# An antibody Fv against thioredoxin

Target, thioredoxin from Eubacteriales: MISVITGETFENEVIKSKEPVLVDFFATWCGPCKMVGPVLEKLSDDYSGKVKFTKLDIDKAEQLAIKHNVFSVPSMLIFKNGEEVGRIVGALPPTEISKKIDELI

Starting design, VH and VL, each numbered sequentially from its first residue: VH: EVQLVESGGGLVQPGGSLRLSCAASGFTFDSYLLHWVRQAPGKGLEWVAGIIFDTGKTYYADSVKGRFTISADTSKNTAYLQMNSLRAEDTAVYYCARPSDDDDYGLAYWGQGTLVTVSS VL: DIQMTQSPSSLSASVGDRVTITCRASQDNEYNFAWYQQKPGKAPKLLISWANRLQSGVPSRFSGSGSGTDFTLTISSLQPEDFATYYCQQHQLVIFTFGQGTKVEIK

Predicted starting complex, target first:
Amino acid sequence: MISVITGETFENEVIKSKEPVLVDFFATWCGPCKMVGPVLEKLSDDYSGKVKFTKLDIDKAEQLAIKHNVFSVPSMLIFKNGEEVGRIVGALPPTEISKKIDELI
Amino acid sequence: EVQLVESGGGLVQPGGSLRLSCAASGFTFDSYLLHWVRQAPGKGLEWVAGIIFDTGKTYYADSVKGRFTISADTSKNTAYLQMNSLRAEDTAVYYCARPSDDDDYGLAYWGQGTLVTVSS
Amino acid sequence: DIQMTQSPSSLSASVGDRVTITCRASQDNEYNFAWYQQKPGKAPKLLISWANRLQSGVPSRFSGSGSGTDFTLTISSLQPEDFATYYCQQHQLVIFTFGQGTKVEIK
């Protein structure tokens, strides 16, 4: 299960997290976001205890999207110790997403 | 077949108003984006405005901000561009356009355009 | 606030030539680049999205490449129906910016 975060909870859920966090910046109007969502739900189980999976609706947190230079959706930003260590832009197959996560954690 | 058809263009005096329509067929305005793009005679393409139907949030180019309003009526499958305080530099062919459902990285569907002429 | 510099502004070429058009953005928006073809009196036609994703029905002689701020449209063997004006486009979510266009004329 991927938890939904907001501009109000981002600091505590992402920046202050002791484990790495993947944040899926998405929008409800975004076709590719609908395709990647189920992939991330499955991956979140595979990374239980290793990476915390979250998602954030950019239309409800525009200032965060701007601050983090999210120019397209989906964008999966990976945070470690409160800092972005990498990102995945666009819909990718599960194996490519896993490979990128493994490289960054 | 997916189609977008603009209408409402014409001749208008500076300072006047005009309302453009973009009628859709072959799909319903649902949870997606629609844009207006204009092209002055002999010039390039200029993005004018966009709307997100989920939130109703609208975005405008600086050149039209405060004068133009984009809106939609989903029951009529129609989007609108209300243009107020028109200026000579607003003279252009106005297109409505939108992405396909599976690719938000470009404008796959375009109408034929409607000409707006702002002249004394 | 993105600025797009497209070059050249025009070019002349013969049927069969390889044609290259470049576009530079003032800001890196990942692969949010698209290319359009426009013939006189017609609406633009999307050729390429996501920098290199060829749209359905577009001939394979068209290709896109690039990353960061520098992107290229290539026509590998120019055909008579390819003389037109070409536009690059980048976007930040719902805000779009077009290059000024490149007119391709047949010698």
């Amino acid at each position: 299960m991927i938890s939904v975060i907001t501009g109000e909870t981002f600091e505590n859920e992402v920046i202050k997290s002791k484990e790495p966090v993947l944040v899926d910046f998405f929008a409800t109007w975004c076709g590719p976001c609908k395709m990647v969502g189920p992939v991330l739900e499955k991956l979140s189980d595979d990374y239980s205890g290793k990476v915390k999976f979250t998602k954030l609706d950019i239309d409800k947190a525009e200032q965060l999207a701007i601050k983090h230079n999210v120019f397209s959706v989906p964008s999966m930003l990976i945070f470690k110790n409160g800092e972005e260590v990498g990102r995945i832009v666009g819909a990718l197959p599960p194996t490519e997403i896993s490979k990128k996560i493994d490289e960054l954690i | 077949e997916v189609q977008l058809v603009e209408s409402g263009g014409g001749l208008v005096q500076p300072g006047g108003s005009l309302r453009l329509s973009c009628a859709a067929s072959g799909f319903t305005f649902d949870s997606y984006l629609l844009h207006w793009v204009r092209q002055a005679p002999g010039k390039g393409l200029e993005w004018v405005a966009g709307i997100i139907f989920d939130t109703g949030k609208t975005y405008y180019a600086d050149s039209v901000k405060g004068r133009f309003t984009i809106s939609a009526d989903t029951s009529k499958n129609t989007a609108y561009l209300q243009m107020n305080s028109l200026r000579a530099e607003d003279t252009a062919v106005y297109y409505c356009a939108r992405p396909s459902d599976d690719d938000d990285y470009g404008l796959a569907y375009w109408g034929q355009g409607t000409l707006v002429t702002v002249s004394s | 606030d993105i600025q797009m510099t497209q070059s050249p502004s025009s070019l002349s070429a013969s049927v069969g030539d390889r044609v290259t058009i470049t576009c530079r953005a003032s800001q890196d928006n990942e692969y949010n680049f698209a290319w359009y073809q426009q013939k006189p009196g017609k609406a633009p036609k999307l050729l390429i999205s996501w920098a290199n994703r060829l749209q359905s029905g577009v001939p394979s002689r068209f290709s896109g490449s690039g990353s960061g701020t520098d992107f290229t449209l290539t026509i590998s063997s120019l055909q008579p129906e390819d003389f037109a004006t070409y536009y690059c486009q980048q976007h930040q979510l719902v805000i779009f910016t077009f290059g000024q266009g490149t007119k391709v004329e047949i010698k």

Nothing here has been tested at the bench: the structures are computed, and every statement about binding is a model's prediction.

## 1. VH D104N/Y105W

Both replacements sit in CDR-H3 of the starting design, the first baseline. D104 packs against the target's C30, and the side chain of Y105 hydrogen-bonds to the backbone of V73. The mutant carries asparagine and tryptophan instead.

The pair is expected to help, and the mutant becomes the new baseline. N104 now packs on W29, C30 and P32, while W105 keeps the hydrogen bond to V73's backbone and adds packing on P32. Losing a negative charge and gaining aromatic surface plausibly suits this largely nonpolar patch, but the two changes arrive together and cannot be credited separately.

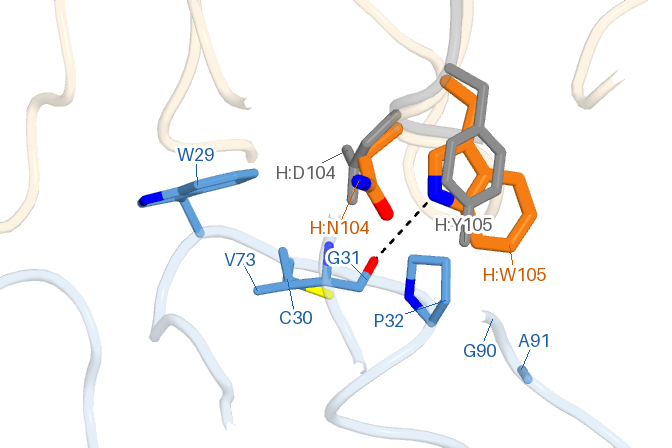
VH D104N/Y105W beside target residues W29, C30, P32 and V73, with the old side chains in gray, the new ones in orange and the target in blue. These views use one predicted model apiece and draw its polar contacts as dashes; the text follows the consensus of the predictions, so the two can differ.

## 2. VH N104S

This mutant changes only N104, the CDR-H3 residue that packs on W29, C30 and P32. Serine is also polar and uncharged, but shorter.

Predicted affinity decreases sharply, so N104 stays. The model no longer places the loop's contacts with any confidence. Serine's smaller side chain probably fills too little of the space that asparagine occupies.

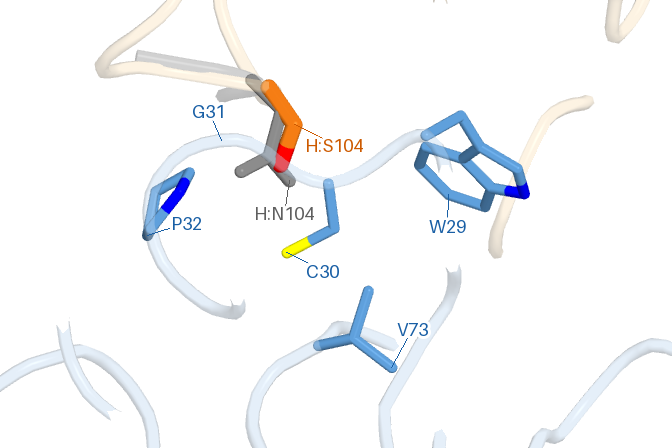
VH N104S beside target residues W29, C30 and P32.

## 3. VH D54F with VL H91S/Q92W

Three replacements come together. In CDR-H2, D54 hydrogen-bonds to the target's T28. In CDR-L3, H91 makes only slight contact with F71, and Q92 packs on that same phenylalanine. The mutant puts phenylalanine at 54, serine at 91 and tryptophan at 92.

It scores far below the baseline, which is kept. None of the three new side chains has a reliable modelled position. Swapping a charged residue for an aromatic one at 54, or adding bulk at 92, could each be disruptive, but nothing in this mutant separates them.

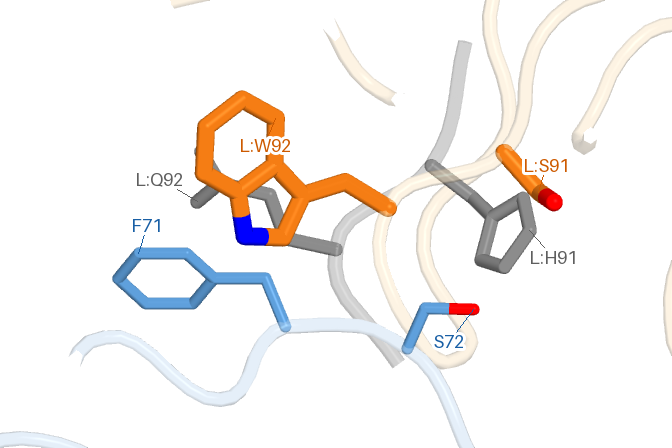
VL H91S/Q92W beside target residues F71 and S72.

## 4. VL W50R

W50, in CDR-L2, lies flat against a small patch of the target, packing on S72, V89 and G90. Here it becomes arginine, which is long and positively charged.

The replacement is expected to hurt, plainly though not drastically, and the baseline stands. R50 hydrogen-bonds to the backbone of V89. Elsewhere, VH W105 gains packing on G90 but loses its hydrogen bond to V73's backbone, and VL N29 packs on F71. The likeliest reason for the drop is the loss of tryptophan's broad aromatic surface, which one polar contact does not seem to repay.

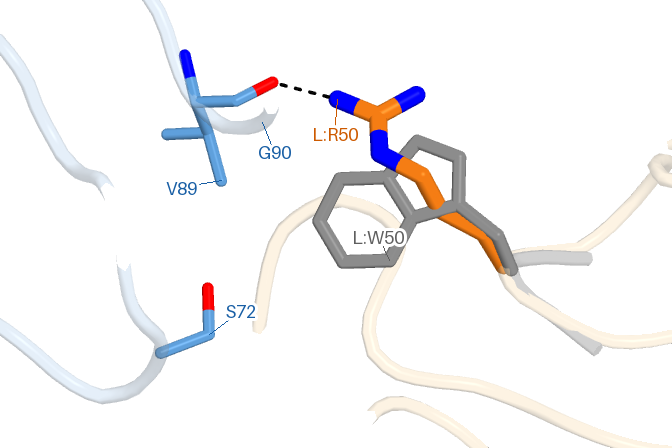
VL W50R beside target residues S72, V89 and G90.

## 5. VH L33S/D101L/N104M

All three replacements are in VH. L33, in CDR-H1, packs on the target's W29. D101, in CDR-H3, grazes G31, and N104 packs on W29, C30 and P32. They become serine, leucine and methionine.

The mutant is predicted to diminish binding severely and is not carried forward. Its interface cannot be modelled with confidence. Serine at 33 gives up nonpolar surface that faced a tryptophan, which may contribute, but the shares of the three changes remain unknown.

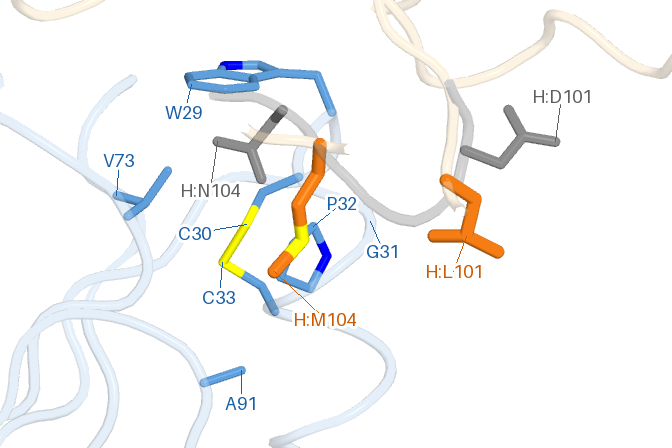
VH D101L/N104M, laid onto the earlier design's pose, beside target residues W29, C30, G31 and P32.

## 6. VH N104D/W105Q

Two neighbors in CDR-H3 change. N104 packs on W29, C30 and P32; W105 packs on P32 and hydrogen-bonds through its side chain to the backbone of V73. The mutant returns aspartate to 104, as in the starting design, and places glutamine at 105.

Predicted affinity falls a long way, leaving the baseline unchanged. Neither new side chain settles into a dependable position. Glutamine lacks tryptophan's aromatic surface and aspartate brings back a charge; either could matter, and the pair does not say which.

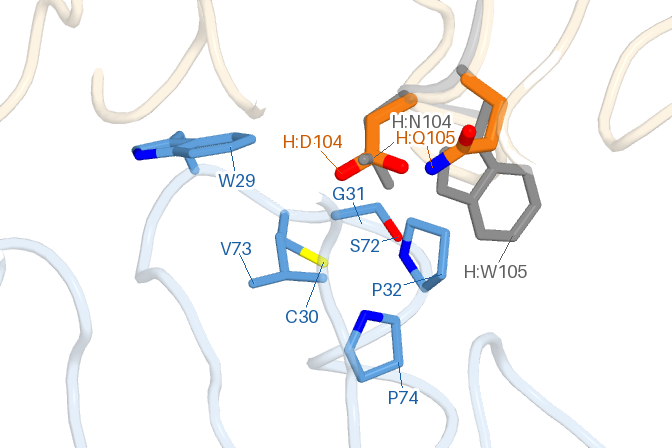
VH N104D/W105Q beside target residues W29, C30, P32 and V73.

## 7. VH N104W

Position 104 now changes alone, from an asparagine touching W29, C30 and P32 to tryptophan, the largest side chain available.

The mutant scores far below the baseline and is dropped. The predicted complex loses its definition here too. Tryptophan offers much more surface for the target's W29 and P32, yet it is probably too bulky for the room that asparagine fills.

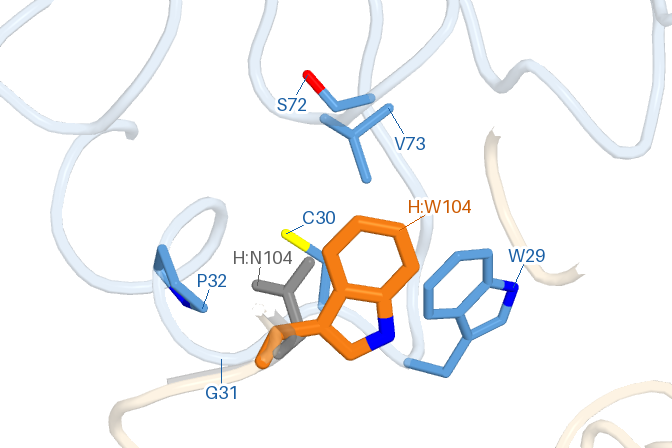
VH N104W beside target residues W29, C30 and P32.

## 8. VH D103N/N104S with VL L93I

This mutant combines two CDR-H3 replacements with one in CDR-L3. D103 lightly touches the target's P32, and N104 makes its usual contacts with W29, C30 and P32. VL L93 packs on I58, F71 and S72, and also pairs backbone to backbone with F71.

Together the changes are expected to hurt badly, and the baseline holds. No trustworthy placement emerges for the new residues. N104S already carried a large predicted loss by itself, so it may be enough to account for this one; the effects of D103N and L93I cannot be read from the combination.

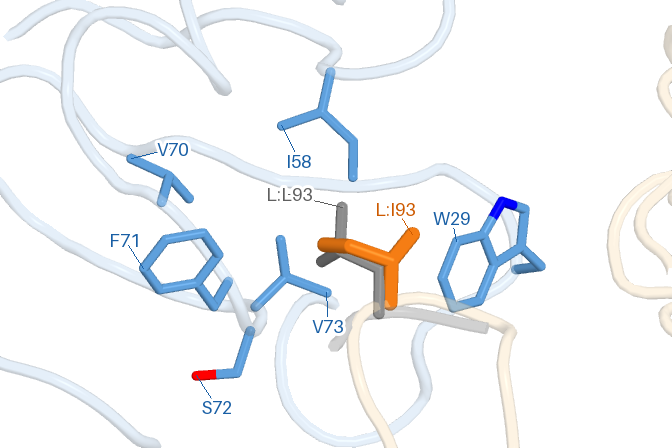
VL L93I beside target residues I58, F71 and S72.

## 9. VH Y59R/N104V with VL W50R

Three loops change at once. In CDR-H2, Y59 hydrogen-bonds to the target's E62 and becomes arginine. In CDR-H3, N104 becomes valine. In CDR-L2, W50, which packs on S72, V89 and G90, becomes arginine.

Predicted affinity decreases by a large margin, so none of the three is kept. The modelled contacts are not reliable enough to interpret. W50R alone was predicted to cost less than this, which suggests that at least one partner adds to the damage, or that the changes combine poorly. An arginine near E62 looks reasonable on charge alone, but this mutant gives it no fair hearing.

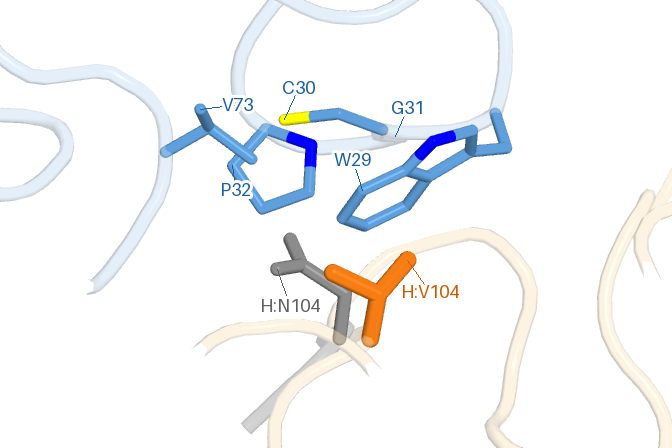
VH N104V, laid onto the earlier design's pose, beside target residues W29, C30 and P32.

## 10. VH N104L

Once more N104 changes alone, this time to leucine. The two side chains are similar in size, but leucine is nonpolar, while the surroundings include W29, C30 and P32.

The replacement is predicted to diminish binding greatly, and asparagine remains. Leucine finds no confident place against the target. Since it roughly matches asparagine in size, the missing polar group is the probable problem, even beside such nonpolar neighbors.

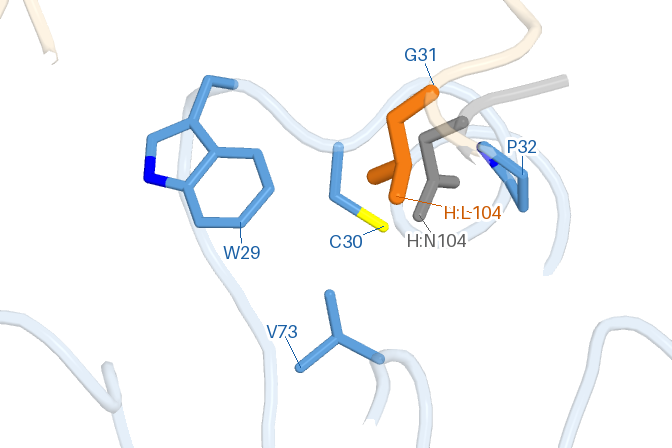
VH N104L beside target residues W29, C30 and P32.

## 11. VL H91Q

H91, in CDR-L3, makes only marginal contact with the target's F71. Glutamine replaces it, still polar but without the ring.

This mutant scores above the baseline and takes its place. Q91 touches F71 as lightly as H91 did. The differences lie elsewhere: VH S31 hydrogen-bonds to T28, VH W105 packs on G90, and the side chain of VL N29 hydrogen-bonds to F71's backbone, while the salt bridge between VL E30 and the target's R87 disappears. Residue 91's own contacts do not explain the gain; an indirect effect on the surrounding loops is possible.

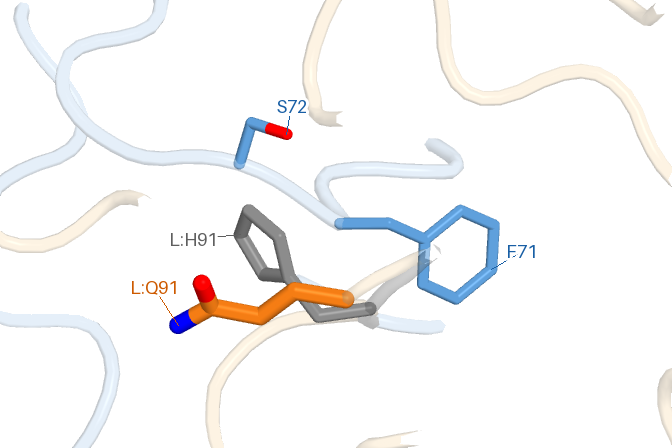
VL H91Q beside target residues F71 and S72.

## 12. VL R53K

R53 is in CDR-L2 but has no steady contact with the target. Lysine keeps its positive charge.

Predicted affinity is essentially unchanged, and the baseline stays. K53 makes no steady contact either. A like-for-like charge at a position away from the interface gives the model little to respond to.

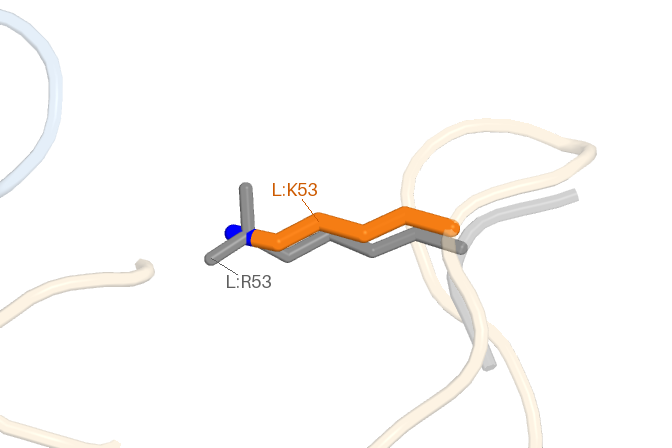
VL R53K, with no target residue close enough to be drawn.

## 13. VL N29T

N29, in CDR-L1, looks busy. It packs on the target's F71, hydrogen-bonds to that residue's backbone and forms another hydrogen bond with S72. Threonine is smaller, though still polar.

The mutant scores level with the baseline, which is retained. T29 has no steady contact with the target, so all of those interactions vanish at no clear predicted cost. They probably contribute little in this setting.

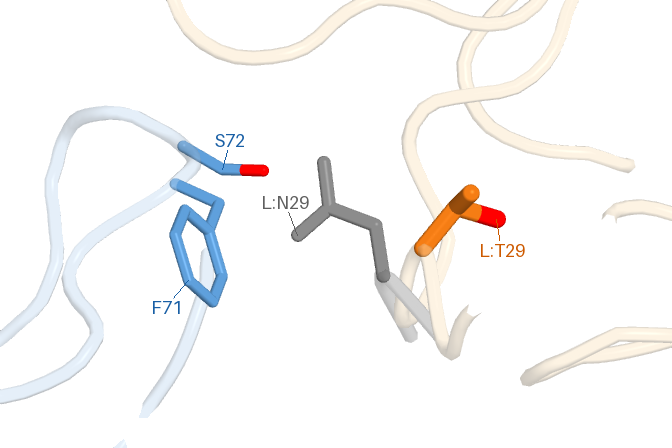
VL N29T beside target residues F71 and S72.

## 14. VH L33Y/Y59L with VL N29I

L33 packs on the target's W29 and becomes tyrosine. VH Y59, now only skimming the target's D59 and E62, becomes leucine. VL N29, with its contacts to F71 and S72, becomes isoleucine.

The combination is expected to hurt severely and goes no further. The new side chains have no dependable modelled positions. Losing N29 was tolerated when threonine replaced it, so the missing asparagine alone is an unlikely cause. Tyrosine's extra bulk at 33 is one candidate, but the mutant does not isolate it.

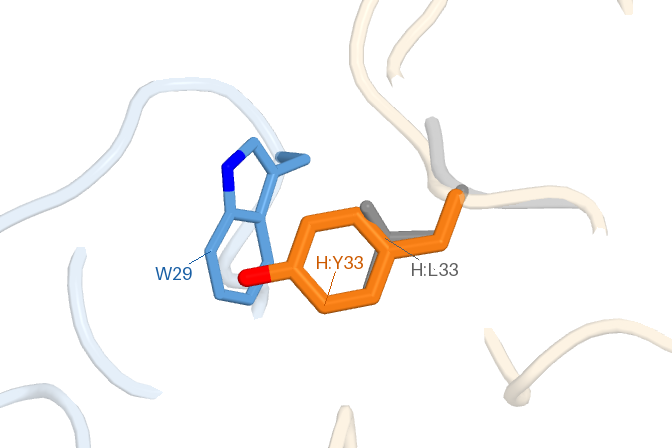
VH L33Y, laid onto the earlier design's pose, beside target residue W29.

## 15. VH I52F with VL E30D/L93F

In CDR-H2, I52 packs on the target's W29. In CDR-L1, E30 packs on V89. In CDR-L3, L93 packs on I58, F71 and S72 and pairs backbone to backbone with F71. The replacements are phenylalanine, aspartate and phenylalanine.

Predicted affinity drops heavily, and the baseline is untouched. The model cannot position the altered side chains with confidence. Two gain bulk and one becomes shorter, so a poorer fit is plausible, with no way to assign the blame.

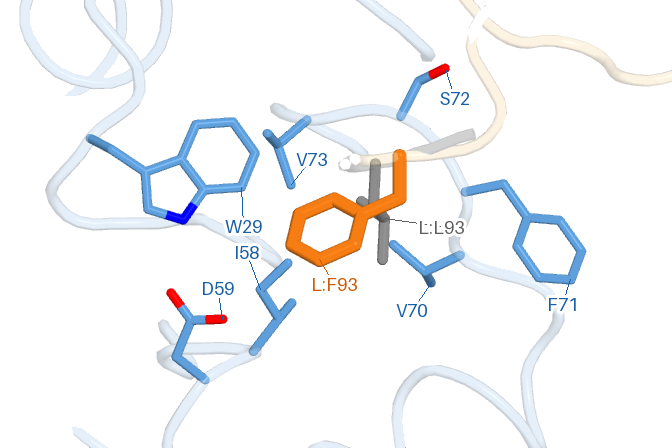
VL L93F, laid onto the earlier design's pose, beside target residues I58, F71 and S72.

## 16. VL L93I

L93 now changes alone. Isoleucine has the same size and the same nonpolar character, but it branches closer to the backbone.

Even so, the mutant is predicted to bind far less well, and leucine stays. I93 keeps the packing on I58, F71 and S72 and the backbone pairing with F71, and even adds W29. VL N29 loses its contacts with F71, but N29T lost those without a predicted penalty. The contact list therefore does not explain the result; side-chain shape is the likeliest remaining reason.

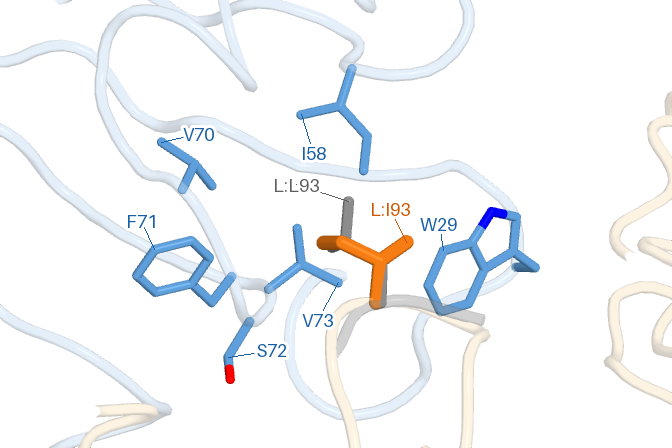
VL L93I beside target residues W29, I58, F71 and S72.

## 17. VH F29D with VL Q92N/F96L

F29, in CDR-H1, and F96, in CDR-L3, have no steady contact with the target. Q92, also in CDR-L3, packs on F71. They become aspartate, leucine and asparagine respectively.

The trio is predicted to boost binding and becomes the baseline. D29 and L96 remain without steady contacts, and N92 still packs on F71 despite being shorter. VL N32 gains packing on S72. That is a modest change to set against the improvement, and no single replacement can claim it.

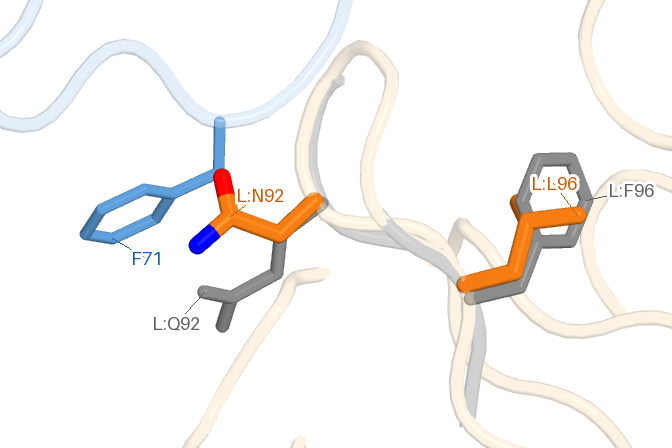
VL Q92N/F96L beside target residue F71.

## The final design

The last baseline is the best design overall, and it is predicted to bind far better than the starting one. It carries F29D, D104N and Y105W in VH, and H91Q, Q92N and F96L in VL.

Final design, VH and VL: VH: EVQLVESGGGLVQPGGSLRLSCAASGFTDDSYLLHWVRQAPGKGLEWVAGIIFDTGKTYYADSVKGRFTISADTSKNTAYLQMNSLRAEDTAVYYCARPSDDDNWGLAYWGQGTLVTVSS VL: DIQMTQSPSSLSASVGDRVTITCRASQDNEYNFAWYQQKPGKAPKLLISWANRLQSGVPSRFSGSGSGTDFTLTISSLQPEDFATYYCQQQNLVILTFGQGTKVEIK

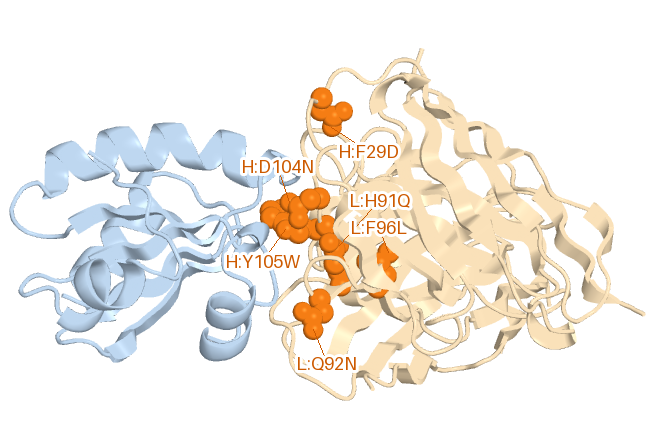
The whole final complex, with the target in pale blue, the binder in pale orange and the side chains that differ from the start as orange spheres.

## What this target wants from a binder

The predictions favor a mostly nonpolar grip around the target's W29, with one exacting polar position. That position is VH 104. Asparagine is the only residue there that holds up beside W105; serine, leucine and tryptophan each fail alone, while aspartate, methionine and valine fail in company. An uncharged polar side chain of asparagine's size is the safest reading.

Next to it, an aromatic residue at VH 105 looks suitable for P32 and V73, with tryptophan in the best design. VL 93 calls for leucine specifically, since even isoleucine is predicted to be costly. VL 50 favors a broad aromatic over arginine against S72, V89 and G90. Nonpolar residues at VH 33 and 52 and at VL 94 meet W29; changes at the first two fail only within combinations, and the third is untested. VH K57 offers a positive charge to the target's E62 and is also worth keeping, though untested.

VL 29 and 53 appear more forgiving, at least toward threonine and lysine. VL 91 and the trio of VH 29, VL 92 and VL 96 show that predicted gains can come with little change in direct contact. What the predictions advise against is altering VH 104 or VL 93, even conservatively, or judging a residue by its number of contacts alone.